# Substitutions in a minibinder against a Methanosarcinales nucleotidyl transferase domain protein

The target is the polymerase nucleotidyl transferase domain-containing protein from Methanosarcinales.

Target sequence: MIDKTAIRDKVVRRFLAEKMDIIVSKFNSEKLTLFGSHAWGTPTDESDIDLIIVSDVFNGQKFTGRMAQFLKEVWFSEHIDAICYTPEEFDRKKRENDTVNKAAKNGISII

Starting binder: GIIITVKEFREKMKEVKIPKKEVKKSPELSYILHVIKNPDLFEDDAEIDFEIIFEDPIKELEELKKNVSEDKKKEVDKMIEVLKKILNQ

Predicted starting complex, target first:
């Protein structure tokens, strides 16, 4: 069950209402985390929706190509910043990268 | 494919004042902005394969140029020149 009740940001709620089915079906996401200003800050009209997507489907794909695929498949009227990891990469990056560590600790788990 | 590093791409783009609002309206061009503004996430030695990531970014920029203010057209032209050099066009 995907629980969206913790998300009060109306832009994020609209994004999830429109795109969650595509994210689940196309990317088989094990984890979807909202971070950045829409999760813990004061978003503006220029703020990206910052996401971490964790899935085994990214195995064998170069990191730099995964966001391009995600943006193409999950295009939305507001800007998306989607960081795409395999589960193994996410486990490593949350220990090694301050941005990913903060997202893992303080982000909103959507999946 | 046509491959450069993230470091090399940022260097080529460092003098461009990217028109962020307009670039964000294109999925293909938005990728450029994400690479440039996220140094913690896009490491210098990561590789960008322009043939995999982009279909026709110069055409996208030419179309975008029609819809920006005159001062921003100069910056769009800088982006086009960088991409032409990378793509050998």
């Amino acid at each position: 069950m995907i629980d969206k009740t913790a998300i009060r940001d109306k832009v994020v709620r609209r994004f999830l209402a429109e795109k969650m089915d595509i994210i689940v079906s196309k990317f088989n996401s094990e984890k979807l985390t909202l971070f950045g200003s829409h999760a813990w800050g004061t978003p503006t009209d220029e703020s990206d929706i910052d996401l971490i997507i964790v899935s085994d489907v990214f195995n064998g794909q170069k990191f730099t190509g995964r966001m391009a695929q995600f943006l193409k498949e999950v295009w939305f009227s507001e800007h998306i910043d989607a960081i795409c990891y395999t589960p193994e990469e996410f486990d490593r990056k949350k220990r090694e990268n301050d941005t990913v560590n903060k997202a893992a600790k303080n982000g909103i788990s959507i999946i | 494919g046509i491959i450069i590093t993230v470091k090399e791409f940022r260097e080529k783009m460092k003098e461009v004042k990217i028109p962020k609002k307009e670039v964000k309206k294109s999925p293909e061009l938005s990728y450029i902005l994400h690479v440039i503004k996220n140094p913690d996430l896009f490491e210098d030695d990561a590789e960008i394969d322009f043939e995999i990531i982009f279909e026709d970014p110069i055409k996208e920029l030419e179309e975008l140029k029609k819809n920006v203010s005159e001062d921003k057209k100069k910056e769009v032209d800088k982006m086009i020149e960088v991409l032409k050099k990378i793509l050998n066009q």

All structures and binding outcomes here are predictions from a modelled interface, not measurements.

## 1. F42D+E47A

In the starting design, our first reference, binder Phe42 rests against target Phe63, Thr64 and Met67. Binder Glu47 forms a salt bridge with target Lys62 and a backbone hydrogen bond to Thr64.

Set against the reference, F42D+E47A is predicted to bind less well and is dropped. It has no reliable pose. Putting a carboxylate on a hydrophobic patch and removing a salt bridge could each be costly.

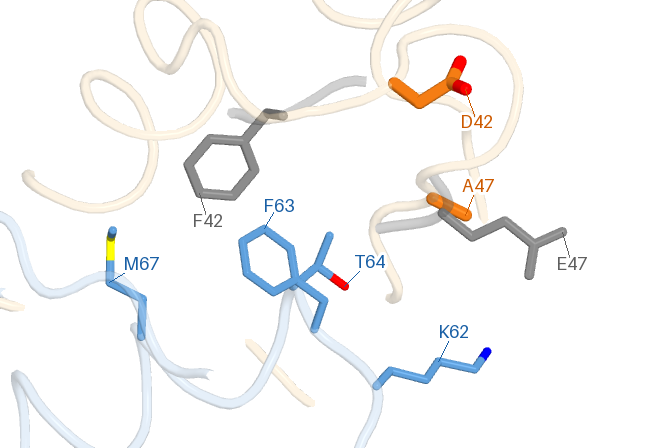
F42D+E47A overlaid on the reference pose, with old side chains gray, new ones orange, and target Lys62, Phe63, Thr64 and Met67 blue. In every panel, a dashed line is a polar contact in that particular model; a bond that most other predictions lack is treated as absent in the text.

## 2. I3N

Ile3, in the binder's first strand, only grazes target Lys62. If I3N is introduced, binding is expected to stay about the same, so the reference stands. Asparagine is just as peripheral, which probably explains the tolerance.

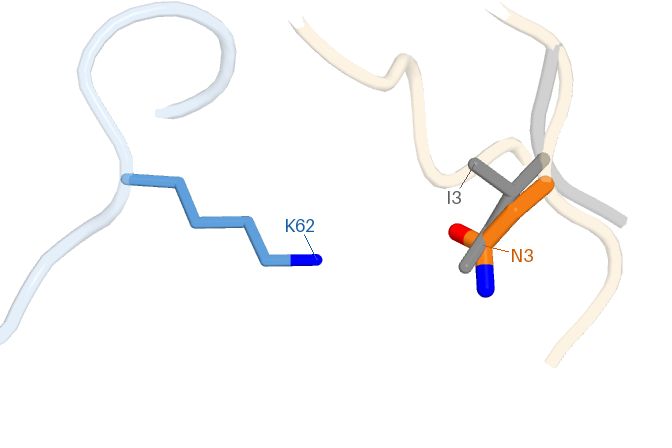
I3N beside target Lys62.

## 3. E47Y+I53N

Binder Glu47 pairs with target Lys62 and bonds through its backbone to Thr64, which binder loop residue Ile53 also touches. What E47Y+I53N produces is weaker predicted binding, and the pair is discarded. The variant cannot be placed with confidence, so lost charge pairing and lost hydrophobic contact are only candidate explanations.

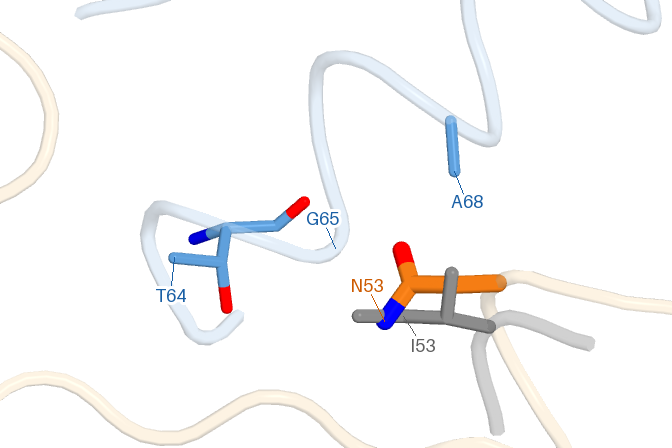
I53N near target Thr64, Gly65 and Ala68.

## 4. K24N

Lys24, in the binder's second helix, forms a salt bridge with target Asp48, hydrogen-bonds to the Glu46 backbone, and both touches and bonds to His79. For K24N, predicted binding strength persists, and the reference is unchanged. Asparagine keeps only the His79 packing, suggesting that the lysine's polar contacts add little net benefit.

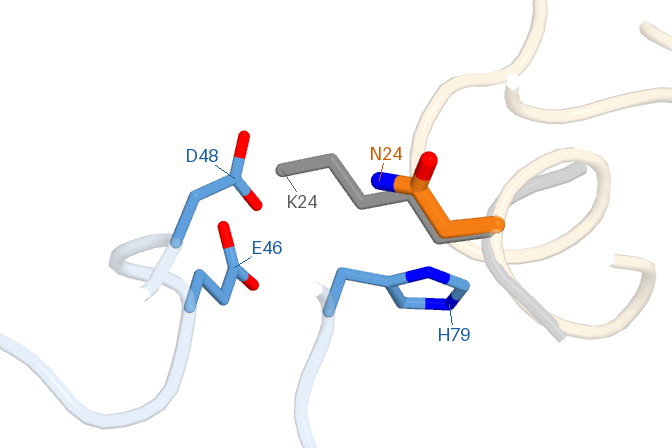
K24N with target Glu46, Asp48 and His79.

## 5. K25Q+E43I

Binder Lys25 brushes target Trp75 and His79, while binder loop residue Glu43 pairs with target Lys93. Compared with the reference, K25Q+E43I has inferior predicted binding and is dropped. No dependable pose emerges. Losing the salt bridge seems the likelier cause, but neither substitution is tested alone.

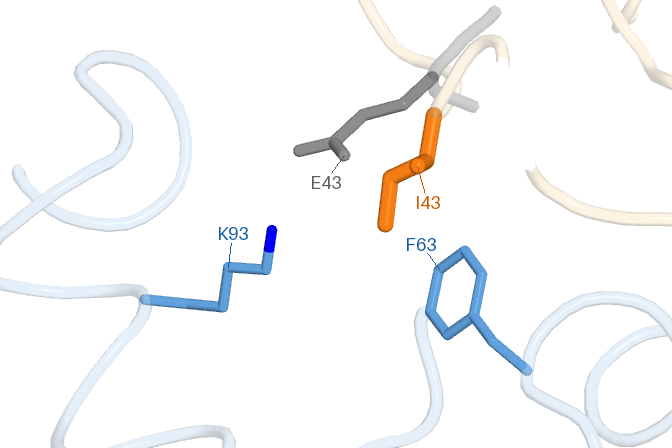
E43I overlaid on the reference pose, with target Phe63 and Lys93.

## 6. H34S

His34, in the binder's third helix, lies against target Met67 and Asp81 and hydrogen-bonds to the Ile80 backbone. If H34S is introduced, predicted binding improves greatly, and this becomes the reference.

Serine keeps the Met67 contact and hydrogen-bonds to target His79 and Asp81. Binder Pro27 now reaches target Leu71, and binder Phe42 trades target Thr64 for Ile83. A small hydroxyl probably satisfies this polar spot with less crowding than an imidazole ring.

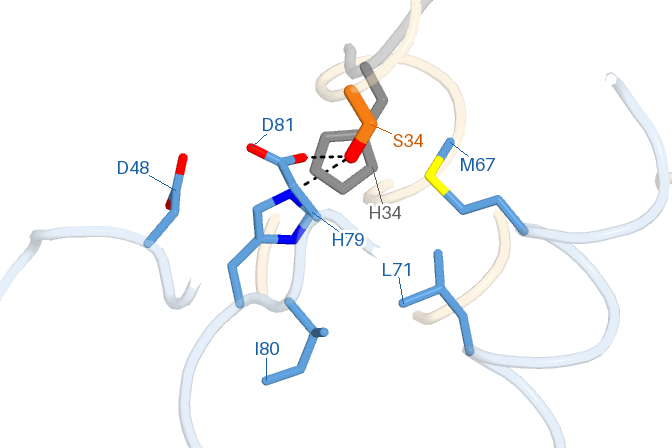
H34S among target Met67, His79, Ile80 and Asp81.

## 7. V35S

Val35, next along the binder helix, makes only glancing contact with target Met67. V35S produces much weaker predicted binding, so valine stays.

Serine has no persistent target contact. Binder Tyr31 loses its hydrogen bond to target Thr64 and its packing against Ala68, and binder Ser34 loses its bond to target His79. A new salt bridge from binder Glu28 to target Lys72 does not compensate. Valine may hold the helix in position for its neighbours.

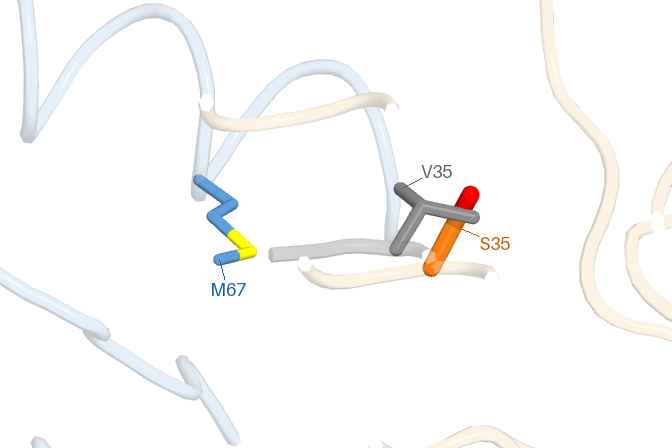
V35S beside target Met67.

## 8. N38F+L41I

In the binder loop after that helix, Asn38 hardly reaches target Asp81, while binder Leu41 contacts target Phe35, Ile83 and Thr99. For N38F+L41I, predicted binding strength grows, and both substitutions join the reference.

The new phenylalanine covers target Phe35, Asp81 and Thr99, and the isoleucine meets Phe63, Ile83 and Thr99. Binder Lys37 gains a salt bridge to target Asp50, although the packing gained by binder Pro27 and Phe42 in trial 6 disappears. Fuller coverage of a largely hydrophobic surface plausibly helps, but the credit belongs to the pair.

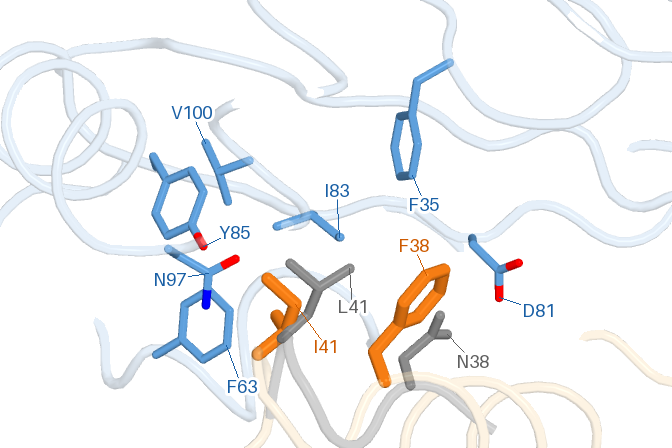
N38F+L41I with target residues including Phe35, Phe63, Asp81 and Ile83.

## 9. E47Y+I53M

Binder Glu47 still pairs with target Lys62, and binder Ile53 now sits against target Ala68. Set against the reference, E47Y+I53M is far inferior in predicted binding and is discarded.

Tyrosine retains the backbone hydrogen bond to target Thr64 but cannot form the salt bridge, and methionine contacts Thr64 instead of Ala68. Both the lost charge and the shifted packing may contribute.

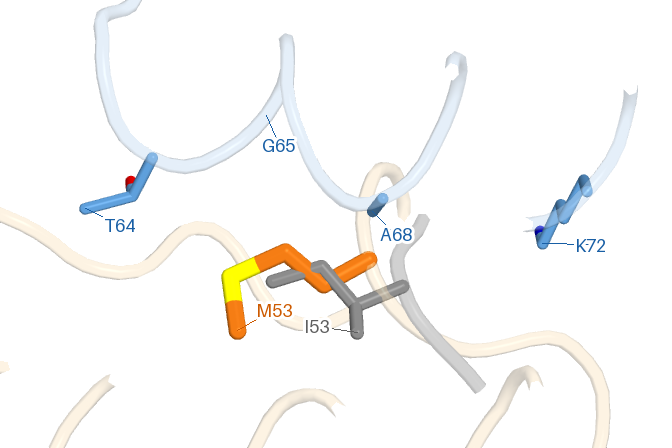
I53M near target Thr64, Gly65, Ala68 and Lys72.

## 10. I48Y

Ile48, in the binder's second strand, touches target Thr64. If I48Y is introduced, binding is predicted to weaken, so isoleucine stays. Tyrosine touches the same residue, and the contacts do not explain the loss.

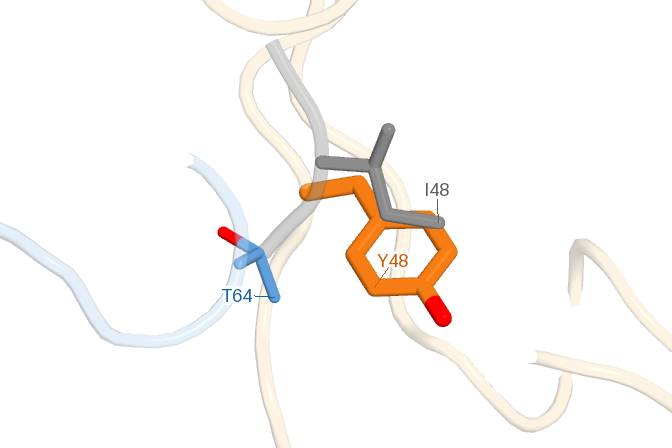
I48Y beside target Thr64.

## 11. S34Y+F38N

Binder Ser34 touches target Met67 and bonds to His79 and Asp81, while binder Phe38 covers target Phe35, Asp81 and Thr99. What S34Y+F38N produces is much weaker predicted binding, and neither is kept.

Tyrosine lies against target Met67 and Asp81 without serine's hydrogen bonds, asparagine makes no lasting contact, and binder Lys37 loses target Asp50. This fits a preference for a small residue at 34 and a hydrophobic ring at 38, without separating the two.

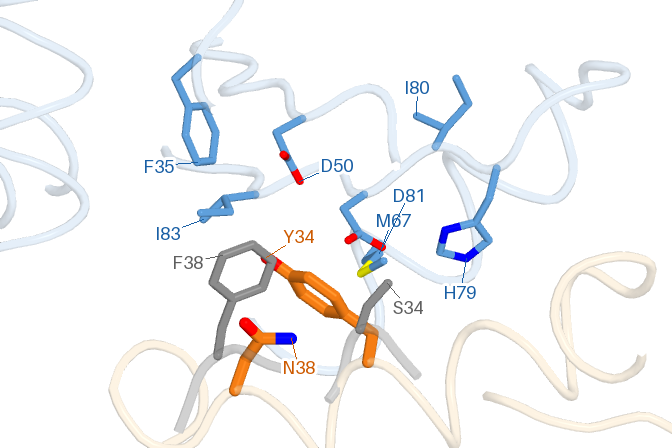
S34Y+F38N with target residues including Phe35, Asp50, Met67, His79 and Asp81.

## 12. I53S

Binder Ile53 rests on Ala68 in a target helix. For I53S, predicted binding strength shrinks, and the reference stands. Serine only skims target Thr64, Gly65 and Ala68, although binder Ile41 gains contact with target Val100. This lone substitution suggests that nonpolar bulk at 53 is useful.

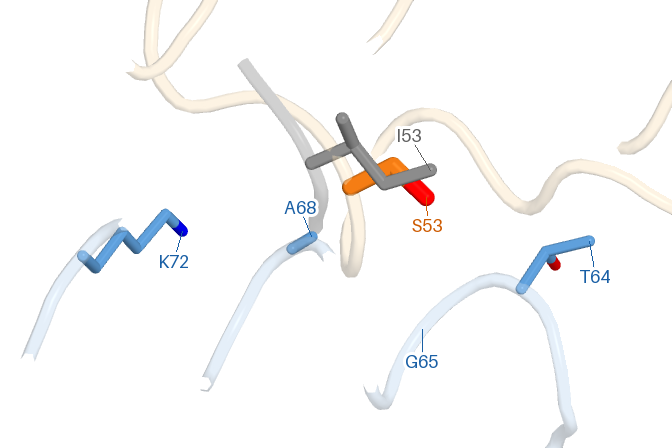
I53S near target Thr64, Gly65, Ala68 and Lys72.

## 13. K24S

Binder Lys24 contacts the target's Glu46 backbone, Asp48 and His79. Compared with the reference, K24S is indistinguishable in predicted binding and is not adopted. Serine keeps only the His79 contact, while binder Lys20 picks up target Asp48. That may compensate, though K24N is tolerated without such a replacement.

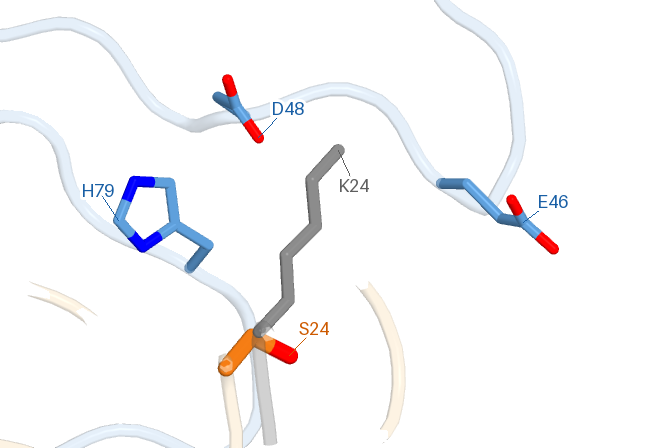
K24S with target Glu46, Asp48 and His79.

## 14. P27E+K37M

Binder loop residue Pro27 leans on target Trp75, and binder Lys37 forms salt bridges with target Asp48, Asp50 and Asp81. If P27E+K37M is introduced, predicted binding weakens sharply, and the pair is dropped.

Glutamate touches target Lys72 and Trp75, while methionine has no stable target contact. Removing the positive charge from an acidic cluster is the likeliest cause, although K37M is not isolated.

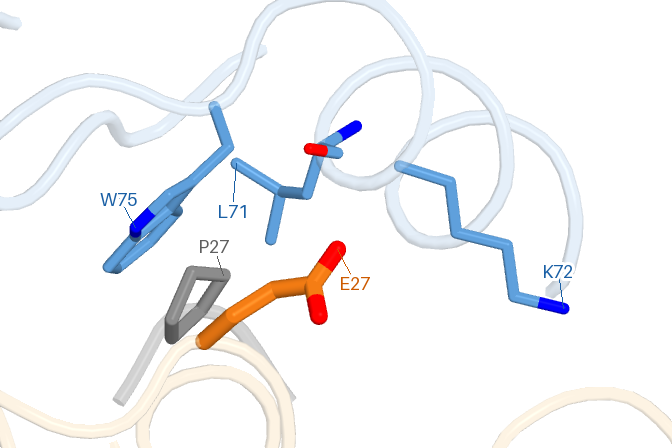
P27E near target Leu71, Lys72 and Trp75.

## 15. S34E+I53V

Binder Ser34 touches target Met67 and bonds to His79 and Asp81, and binder Ile53 meets target Ala68. S34E+I53V produces weaker predicted binding and is set aside.

Glutamate contacts target Met67, His79 and Asp81 and bonds to the Ala82 backbone, but brings its negative charge close to Asp81. Valine still reaches target Ala68. Repulsion is a plausible cause, though the smaller side chain at 53 may also matter.

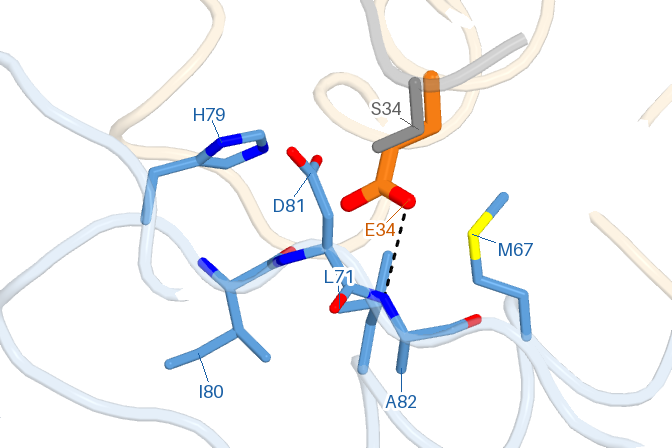
S34E among target Met67, His79, Asp81 and Ala82.

## 16. S30T+I53M

Ser30, in the binder's third helix, touches and hydrogen-bonds to target His79, while binder Ile53 contacts target Ala68. For S30T+I53M, predicted binding strength falls, so the reference holds.

Threonine keeps the packing but loses the hydrogen bond, and methionine spans target Thr64 and Ala68. The added methyl may misdirect the hydroxyl, or flexible methionine may fit less well than isoleucine.

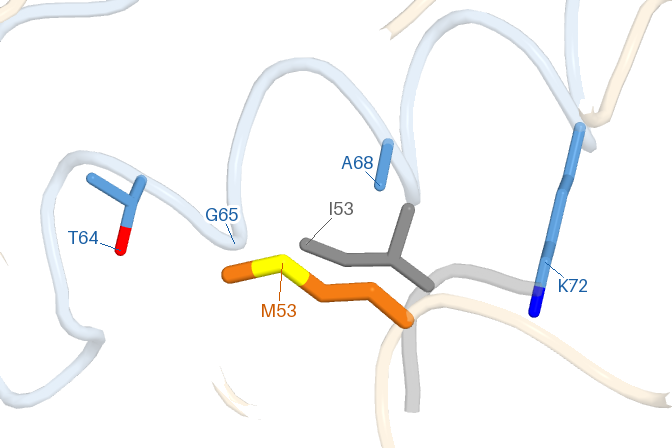
I53M with target Thr64, Gly65, Ala68 and Lys72.

## 17. P27A

Binder Pro27 sits against target Trp75. Set against the reference, P27A shows superior predicted binding and is kept. Alanine preserves that contact, and binder Ile41 gains target Val100. Freeing the backbone from proline's ring may let the binder settle better. The Val100 contact alone is a doubtful explanation, since it also appears with I53S.

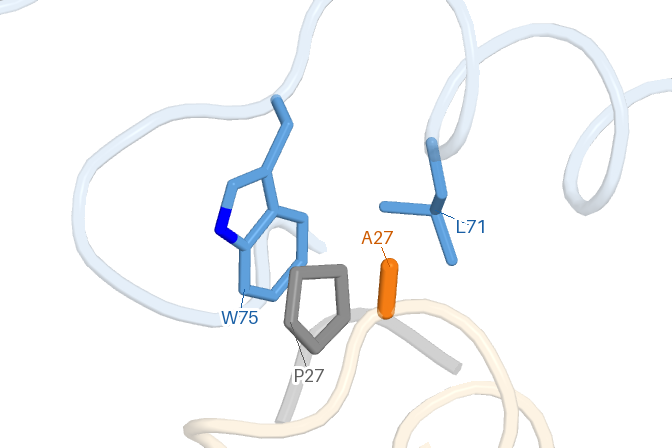
P27A beside target Leu71 and Trp75.

## What this target wants from a binder

The best design carries P27A+H34S+N38F+L41I. It has a confidently modelled interface and is predicted to bind far better than the start.

Final binder: GIIITVKEFREKMKEVKIPKKEVKKSAELSYILSVIKFPDIFEDDAEIDFEIIFEDPIKELEELKKNVSEDKKKEVDKMIEVLKKILNQ

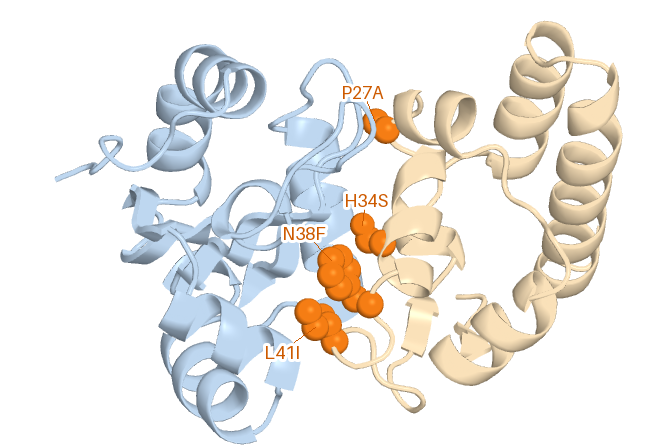
The final complex, with the target pale blue, the binder pale orange and the substituted side chains as orange spheres.

The predictions favor a small hydroxyl at binder position 34, facing target His79 and Asp81, and hydrophobic Phe38 and Ile41 over target Phe35, Phe63 and Ile83. They prefer alanine to proline at 27, against target Trp75, and isoleucine to serine at 53, against target Ala68. Binder Tyr31, never varied, lies across target Thr64, Met67 and Ala68.

On the less direct evidence of paired substitutions, they also favor keeping the binder's Ser30 for target His79, aromatic Phe42 for Phe63 and Met67, positive Lys37 for the aspartate cluster, and acidic Glu43 and Glu47 for Lys93 and Lys62 respectively. Binder positions 3 and 24 tolerate the polar replacements tried.

The predictions argue against bulk or negative charge at 34, charge at 42, tyrosine at 48, and serine at 35, where valine appears to matter despite scarcely meeting the target.